Interviewer: What is the target?

Designer: It is an L-asparaginase N-terminal domain-containing protein, possibly just one domain of it. The site is mostly helical, mixing hydrophobic and acidic side chains, with loop and strand residues alongside.

Interviewer: The target sequence is: MELNSSMQVLVIQTGGTIDKDYPKRKGGYAFEIGKSAARGIIEQHNVPLRFRYETVCQKDSQDITDEDRLKLLTVCNDCSEKLILITHGTDNLLTTAAFLGHQNLPKRIILTGAFLPEKFKDSDAAFNVGVALGALQCLSSNGIYVAMNGLVLPWRQAMRDPDTGQYVPK

The starting minibinder, 74 residues long, is: MKIKLKRRRIFAIRAIDKKTGEETLLAVLTVWNDEDGDLQINLLFSVDNPITLEELIALAEDEGYEVRIEEERR

Folding the sequences together gives this model.
Amino acid sequence: MELNSSMQVLVIQTGGTIDKDYPKRKGGYAFEIGKSAARGIIEQHNVPLRFRYETVCQKDSQDITDEDRLKLLTVCNDCSEKLILITHGTDNLLTTAAFLGHQNLPKRIILTGAFLPEKFKDSDAAFNVGVALGALQCLSSNGIYVAMNGLVLPWRQAMRDPDTGQYVPK
Amino acid sequence: MKIKLKRRRIFAIRAIDKKTGEETLLAVLTVWNDEDGDLQINLLFSVDNPITLEELIALAEDEGYEVRIEEERR
């Protein structure tokens, strides 16, 4: 058991549906990516770990570029934390996982997101973040993992089912 | 001779359009020592259909880009 009050988790926002919020300005009609939903979830539940938060970008996954992924990699490489949670849009999450996975970082990194905005009553956001936080505590090996749909999979073993859109084992 | 690094190092290889100054990421080079102390290198291309890094650099230069290799730090 490695997590205690001295352990710190770095939580990195990149965007995606998880972070979409109701329009803030009059005349707005589309949900916009805003503040980290993962931060809100963690603070609301008074999770008794130490957290640090960073934003690399606030983009839908379709708009994330390899320059964004390089920024993300640099943050992961240069930070002191060994435990990292990344929130990310769902469409290209596995592309980002692979980008990081090829680097063989000596870190335990979990990517997650949500199919519905955290603000929705029936959102999967809090569930996915909770599973990811549990996995950070329980996994014994460094590497890049995806926590979606109640599963935690090493990045090489994860795929999206083309019929359901869910993350499943290969 | 064994090269020992103080840390994992990440380099961006970028093309700079000589006319506009616009930068495009071509590849990411990462260098580190593994658990046995052996030097490891990973090259991850950001462009479609490269043959080799040398060929990619030559192509970019022929198309009017300057190619730079720079360490990326936070």
């Amino acid at each position: 058991m490695e997590l205690n009050s001295s352990m710190q988790v770095l939580v990195i926002q990149t965007g995606g549906t998880i972070d979409k919020d109701y329009p803030k300005r009059k005349g707005g009609y589309a949900f916009e990516i805003g503040k980290s939903a993962a931060r809100g979830i963690i603070e609301q539940h008074n999770v008794p770990l130490r957290f640090r938060y960073e934003t690399v970008c606030q983009k839908d996954s379709q708009d994330i570029t390899d320059e964004d992924r390089l920024k993300l990699l640099t943050v992961c490489n240069d930070c002191s934390e060994k435990l990292i949670l990344i929130t990310h849009g769902t469409d290209n999450l596995l592309t980002t996982a692979a980008f990081l996975g090829h680097q063989n970082l000596p870190k335990r990194i979990i990517l997650t997101g949500a199919f519905l905005p955290e603000k929705f009553k029936d959102s999967d956001a809090a569930f996915n973040v909770g599973v990811a936080l549990g996995a950070l505590q329980c996994l014994s090996s460094n590497g890049i993992y995806v926590a979606m749909n109640g599963l935690v999979l090493p990045w090489r073993q994860a795929m999206r089912d083309p019929d359901t859109g869910q993350y499943v084992p290969k | 001779m064994k090269i020992k690094l103080k840390r994992r190092r990440i380099f961006a290889i970028r093309a700079i359009d000589k006319k506009t100054g616009e930068e495009t990421l071509l590849a990411v080079l990462t260098v580190w020592n593994d658990e046995d102390g052996d030097l490891q290198i990973n090259l991850l291309f950001s462009v479609d259909n490269p043959i080799t890094l040398e060929e990619l650099i030559a192509l970019a230069e022929d198309e009017g880009y300057e190619v730079r290799i720079e360490e990326e730090r936070r």

How do they meet?

Designer: All structures and binding outcomes here are computational estimates, and none has been measured. The binder's strands place Ile10, Leu25, Val28 and Leu44 against a target patch that includes Leu70, Leu73 and Phe99. Binder Arg14 and Arg74 form salt bridges with target Glu67 and Glu54, respectively.

Interviewer: In the binder, what happens with threonine in place of Arg8 and glutamate in place of Val28?

Designer: The mutant badly underperforms the start in silico, with no reliable bound arrangement. Arg8 originally hydrogen-bonds to the target backbone at Gln103 and Asn104, and Val28 rests on target Leu70. A charge beside that leucine may be costly, but the edits are not separated.

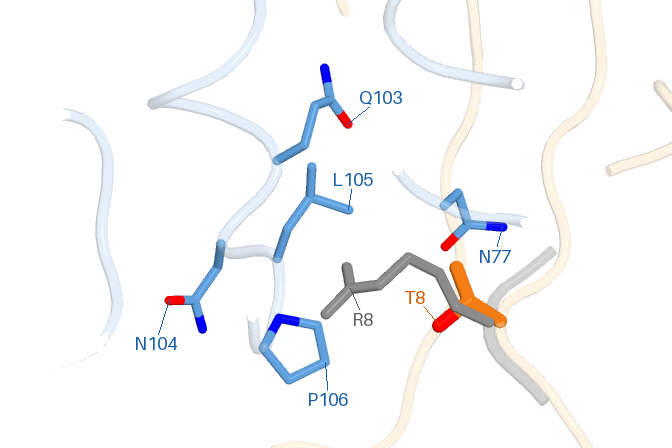
Threonine in place of Arg8, overlaid on the earlier pose near target Asn77, Gln103 and Asn104, with the old side chain gray, the new one orange and target residues blue. These views use one predicted model apiece and draw its polar contacts as dashes; some don't hold up in repeat predictions, and the text doesn't count them.

Interviewer: And leucine in place of Val28, with asparagine in place of Glu72?

Designer: That pair is predicted to be severely damaging. Both original residues touch target Leu70, so packing there may be disturbed, though the complex is too uncertain to show how.

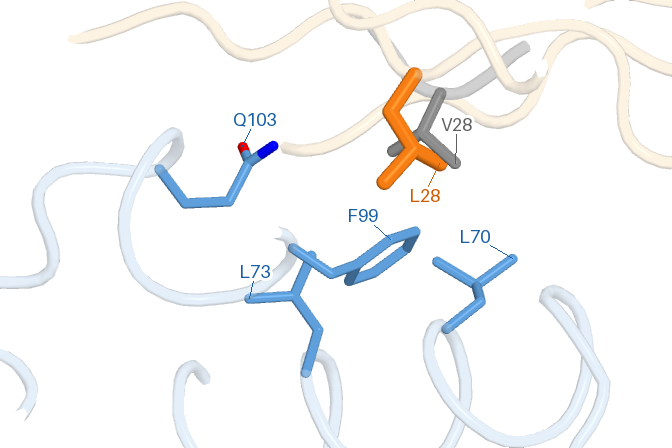
Leucine in place of Val28, near target Leu70, Leu73 and Phe99.

Interviewer: What about arginine in place of Leu25 and proline in place of Leu44?

Designer: It underperforms heavily in silico and cannot be placed with confidence. Leu25 normally lies against target Asp66, Glu67 and Leu70, and Leu44 against target Phe99. Both hydrophobic contacts are at risk, and proline, lacking a backbone amide hydrogen, may also disrupt its strand.

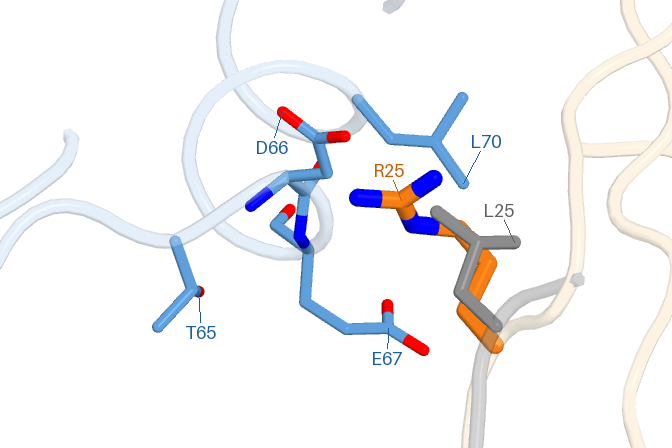
Arginine in place of Leu25, overlaid on the earlier pose near target Asp66, Glu67 and Leu70.

Interviewer: How about leucine in place of Ile10 and phenylalanine in place of Leu25?

Designer: These are predicted to be tolerated, without gain, so the start remains the best design so far. Both keep their old partners, while Leu10 adds target Thr74 and Phe25 reaches target Phe99. Preserving hydrophobic bulk seems acceptable, but extra contacts need not bring improvement.

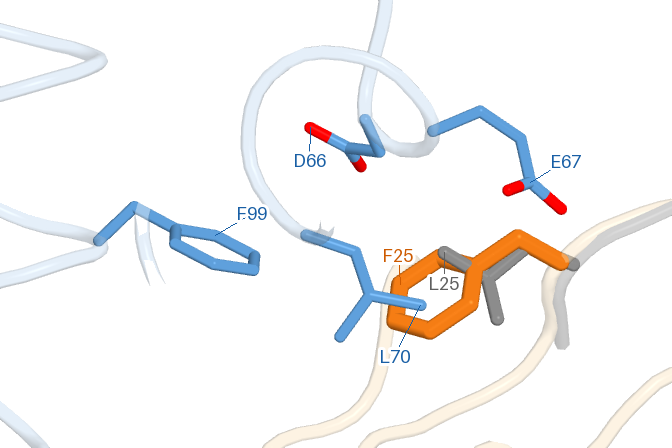
Phenylalanine in place of Leu25, near target Asp66, Glu67, Leu70 and Phe99.

Interviewer: And asparagine in place of Thr30, with alanine in place of Arg73?

Designer: The mutant underperforms in silico. Asn30 keeps threonine's hydrogen bond to target Gln103 and adds one to its backbone, while position 73 only grazes the target either way. The contacts do not explain the decline.

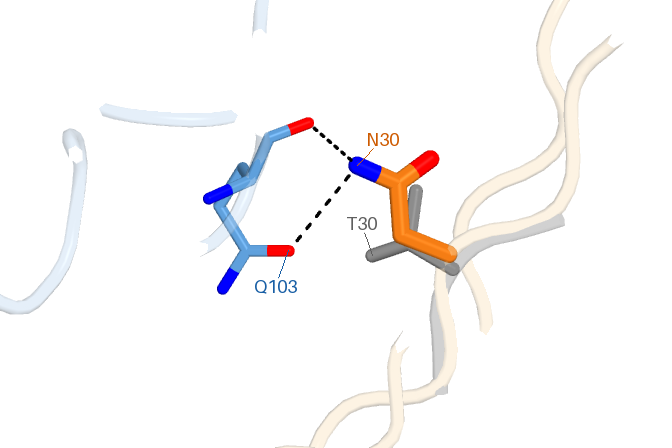
Asparagine in place of Thr30, beside target Gln103.

Interviewer: What of threonine in place of Arg8, tyrosine in place of Trp32 and threonine in place of Ser46?

Designer: They are predicted to be tolerated, about level with the start, and are not kept. Thr8 trades hydrogen bonds to target Gln103 and Asn104 for a backbone bond to Asn77. Tyr32 still meets target Asn104, and Thr46 touches target Asp66 without serine's hydrogen bond. Since Thr8 is acceptable here, suspicion in the first mutant shifts toward Glu28.

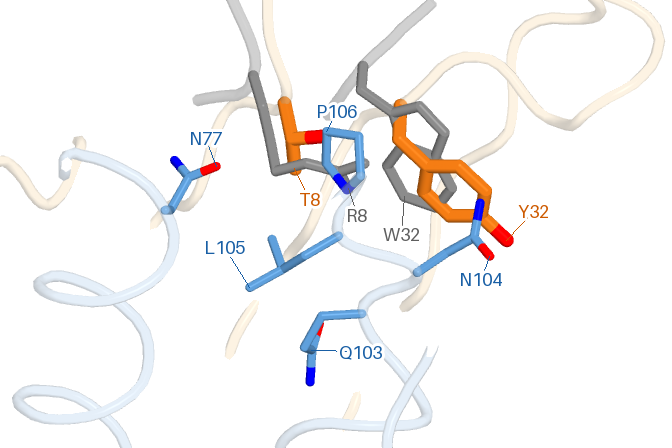
Threonine in place of Arg8 and tyrosine in place of Trp32, near target Asn77, Asn104 and Leu105.

Interviewer: Suppose we have valine in place of Ile10 and histidine in place of Glu72?

Designer: That is predicted to be damaging. Val10 keeps target Leu73 but loses Asn77, while His72 keeps target Leu70 and gains a hydrogen bond to Thr74. The shorter valine may fill its space less well, although either edit could be responsible.

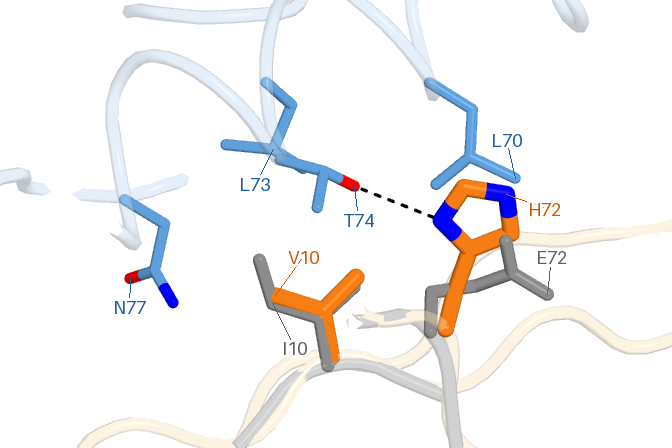
Valine in place of Ile10 and histidine in place of Glu72, near target Leu70, Leu73, Thr74 and Asn77.

Interviewer: And lysine in place of Arg8, valine in place of Ile10 and phenylalanine in place of Arg74?

Designer: In silico, it underperforms. Lys8 loses contact with target Leu105, and Phe74 exchanges the salt bridge to target Glu54 for packing. Val10 retains target Asn77 this time, so losing that contact cannot explain both valine mutants.

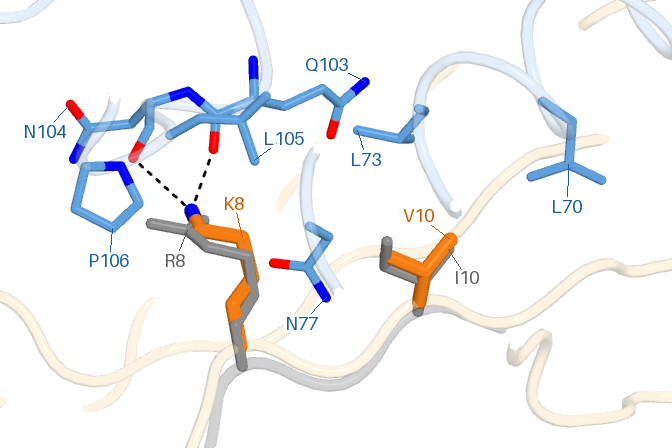
Lysine in place of Arg8 and valine in place of Ile10, near target Leu73, Asn77 and Leu105.

Interviewer: What about lysine in place of Arg8, tryptophan in place of Arg14 and phenylalanine in place of Leu44?

Designer: The combination is predicted to be very damaging. Lys8 stops packing against target Asn77 and Leu105, and Phe44 adds target Asp66 to its Phe99 contact. Trp14 lies against target Glu67 and Leu70 but cannot replace arginine's salt bridge, a plausible cost.

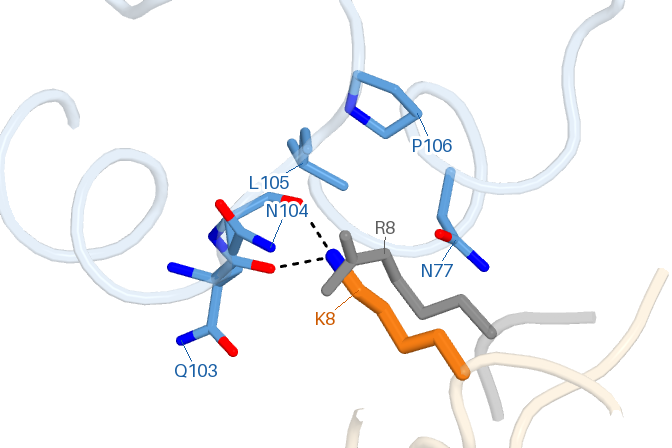
Lysine in place of Arg8, near target Asn77, Gln103, Asn104 and Leu105.

Interviewer: How about isoleucine in place of Thr24 and valine in place of Ile51?

Designer: This mutant outperforms the start in silico and becomes the best design so far, so both edits carry forward. Neither position consistently touches the target before or after, leaving the gain unexplained by contacts.

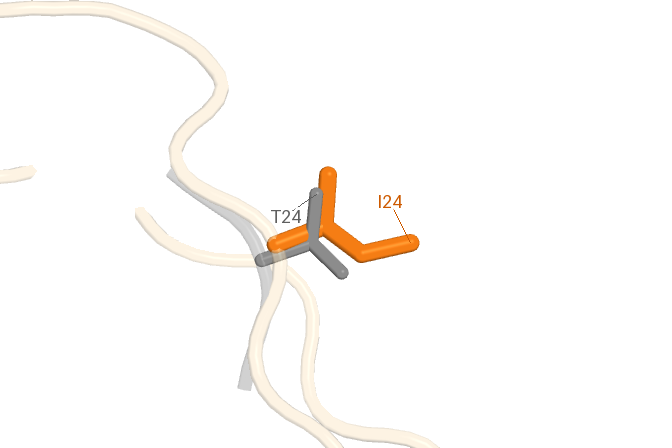
Isoleucine in place of Thr24, with no target residue near enough to draw.

Interviewer: On that background, what about valine in place of Leu25 and methionine in place of Val28?

Designer: It greatly underperforms the best design so far in silico, and no dependable complex emerges. Both original side chains meet target Leu70. Shortening one and lengthening the other may spoil the fit, even though both remain hydrophobic.

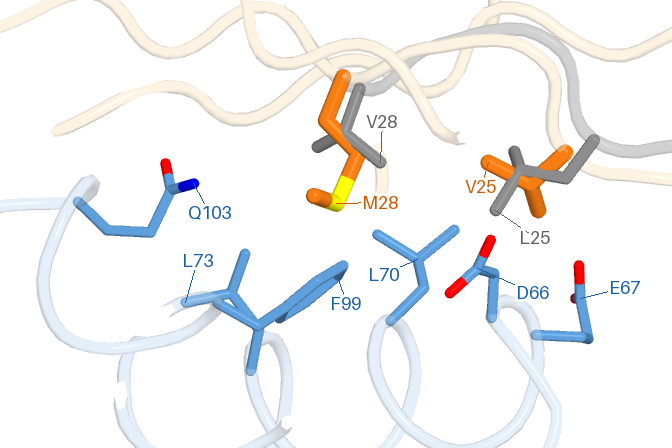
Valine in place of Leu25 and methionine in place of Val28, near target Asp66, Leu70 and Phe99.

Interviewer: And methionine in place of Ser46, with phenylalanine in place of Arg73?

Designer: The pair is predicted to be advantageous, and both are kept. Met46 gives up serine's hydrogen bond to target Asp66 but packs against both Asp66 and Phe99. Phe73, like the arginine, only brushes the target. Elsewhere, binder Asn42 and Leu44 gain contacts with target His102, and Leu25 loses target Glu67. Better cover of Phe99 may help, though neither edit is isolated.

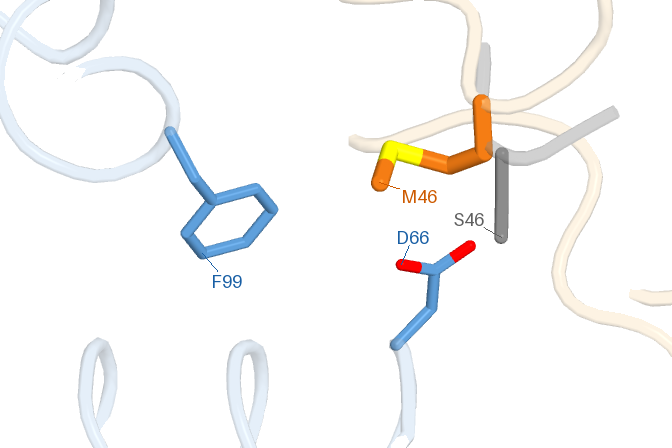
Methionine in place of Ser46, near target Asp66 and Phe99.

Interviewer: What comes of phenylalanine in place of Ile10, glutamine in place of Arg14 and valine in place of Leu25?

Designer: They are predicted to be severely damaging, leaving the binder's placement unclear. A ring may crowd Ile10's space by target Leu73, Thr74 and Asn77. Glutamine cannot form the salt bridge to target Glu67, and valine has less reach toward target Leu70.

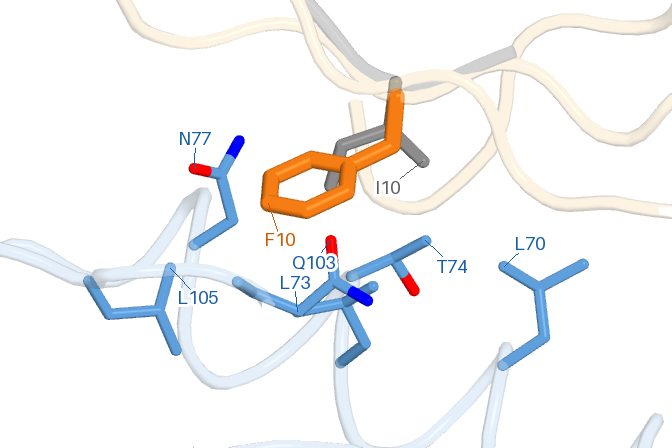
Phenylalanine in place of Ile10, overlaid on the earlier pose near target Leu73, Thr74 and Asn77.

Interviewer: And leucine in place of Val31, with leucine in place of Phe45?

Designer: That mutant performs about the same in silico and is not adopted. Neither position makes lasting target contact in either form, which fits the neutral result.

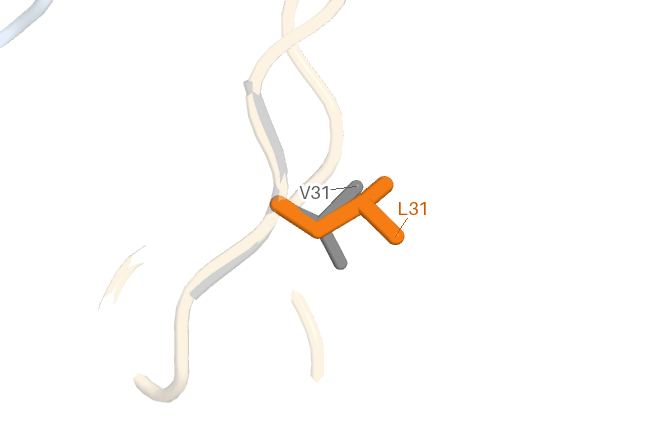
Leucine in place of Val31, with no target residue near enough to draw.

Interviewer: What about valine in place of Ile10, glutamate in place of Arg14 and alanine in place of Leu25?

Designer: It underperforms by a wide margin in silico, with no trustworthy bound structure. Two hydrophobic side chains that meet target Leu73 and Leu70 shrink, and attraction to target Glu67 probably turns into repulsion.

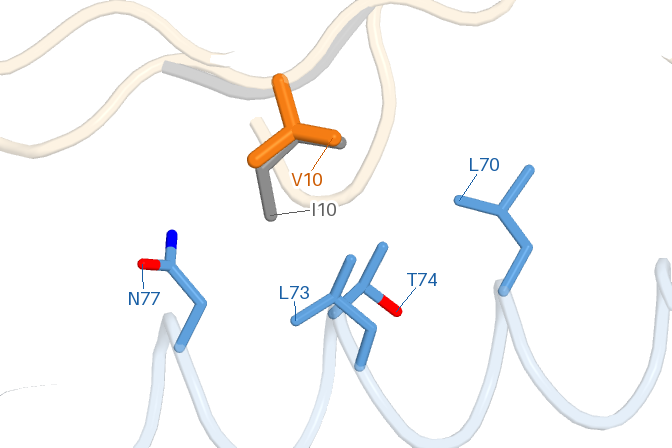
Valine in place of Ile10, overlaid on the earlier pose near target Leu73, Thr74 and Asn77.

Interviewer: How about leucine in place of Val31, phenylalanine in place of Leu44 and threonine in place of Glu70?

Designer: Together they are predicted to be advantageous, and all three carry forward. Phe44 meets target Phe99 and His102, as leucine does, while binder positions 31 and 70 have no stable target contact. An aromatic ring may suit those ring-bearing neighbours. However, Phe44 also appears in the much poorer Trp14 mutant, so it guarantees nothing and cannot take sole credit.

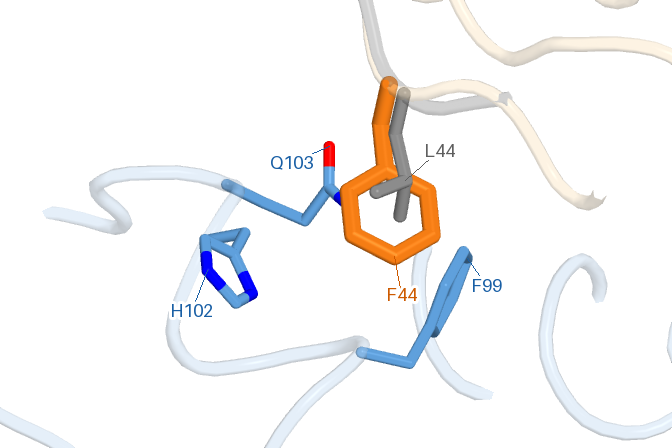
Phenylalanine in place of Leu44, near target Phe99, His102 and Gln103.

Interviewer: And isoleucine in place of Ala12, with asparagine in place of Glu72?

Designer: This is predicted to be highly damaging, and the new contacts cannot be assigned. Binder Ala12 skims target Leu70 and Glu72 rests against it. Isoleucine may crowd that spot, but Asn72 is also suspect, since both mutants carrying it fare very poorly.

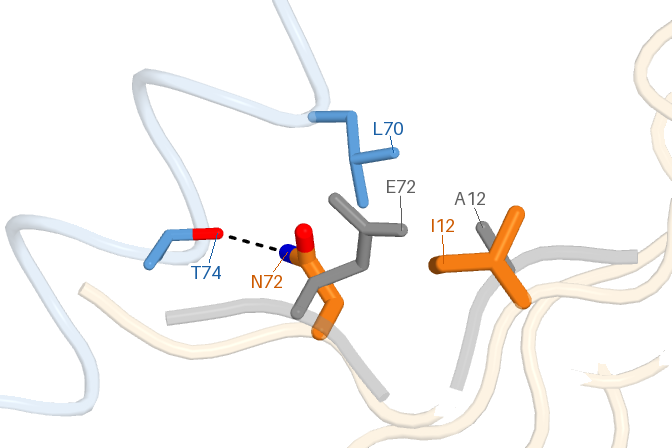
Isoleucine in place of Ala12 and asparagine in place of Glu72, near target Leu70 and Thr74.

Interviewer: Which design is best overall?

Designer: The one carrying Ile24, Leu31, Phe44, Met46, Val51, Thr70 and Phe73. It far outperforms the start in silico and has a confidently predicted interface. Its sequence is: MKIKLKRRRIFAIRAIDKKTGEEILLAVLTLWNDEDGDLQINLFFMVDNPVTLEELIALAEDEGYEVRITEEFR

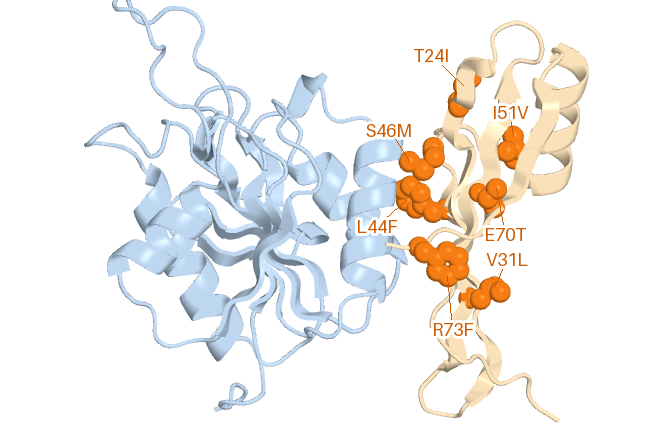
The final complex, with the target pale blue, the binder pale orange and side chains that differ from the start as orange spheres.

Interviewer: So what does this target want from a binder?

Designer: The predictions favor a closely fitted hydrophobic centre. That means isoleucine or leucine at binder position 10 against target Leu73, leucine or phenylalanine at 25 and valine at 28 against target Leu70, and Phe44 and Met46 around target Phe99.

Around that centre, they favor binder Arg14 and Arg74 pairing with target Glu67 and Glu54, binder Thr30 and Asn42 hydrogen-bonding to target Gln103 and His102, and binder Glu72 staying beside target Leu70. Binder positions 8 and 32 seem more forgiving, accepting threonine and tyrosine.

Because the edits come in groups, the warnings are inferences. The predictions argue against replacing binder Arg14, Val28 or Glu72, shrinking or charging Leu25, putting valine or phenylalanine at position 10, or interrupting the strand at 44 with proline.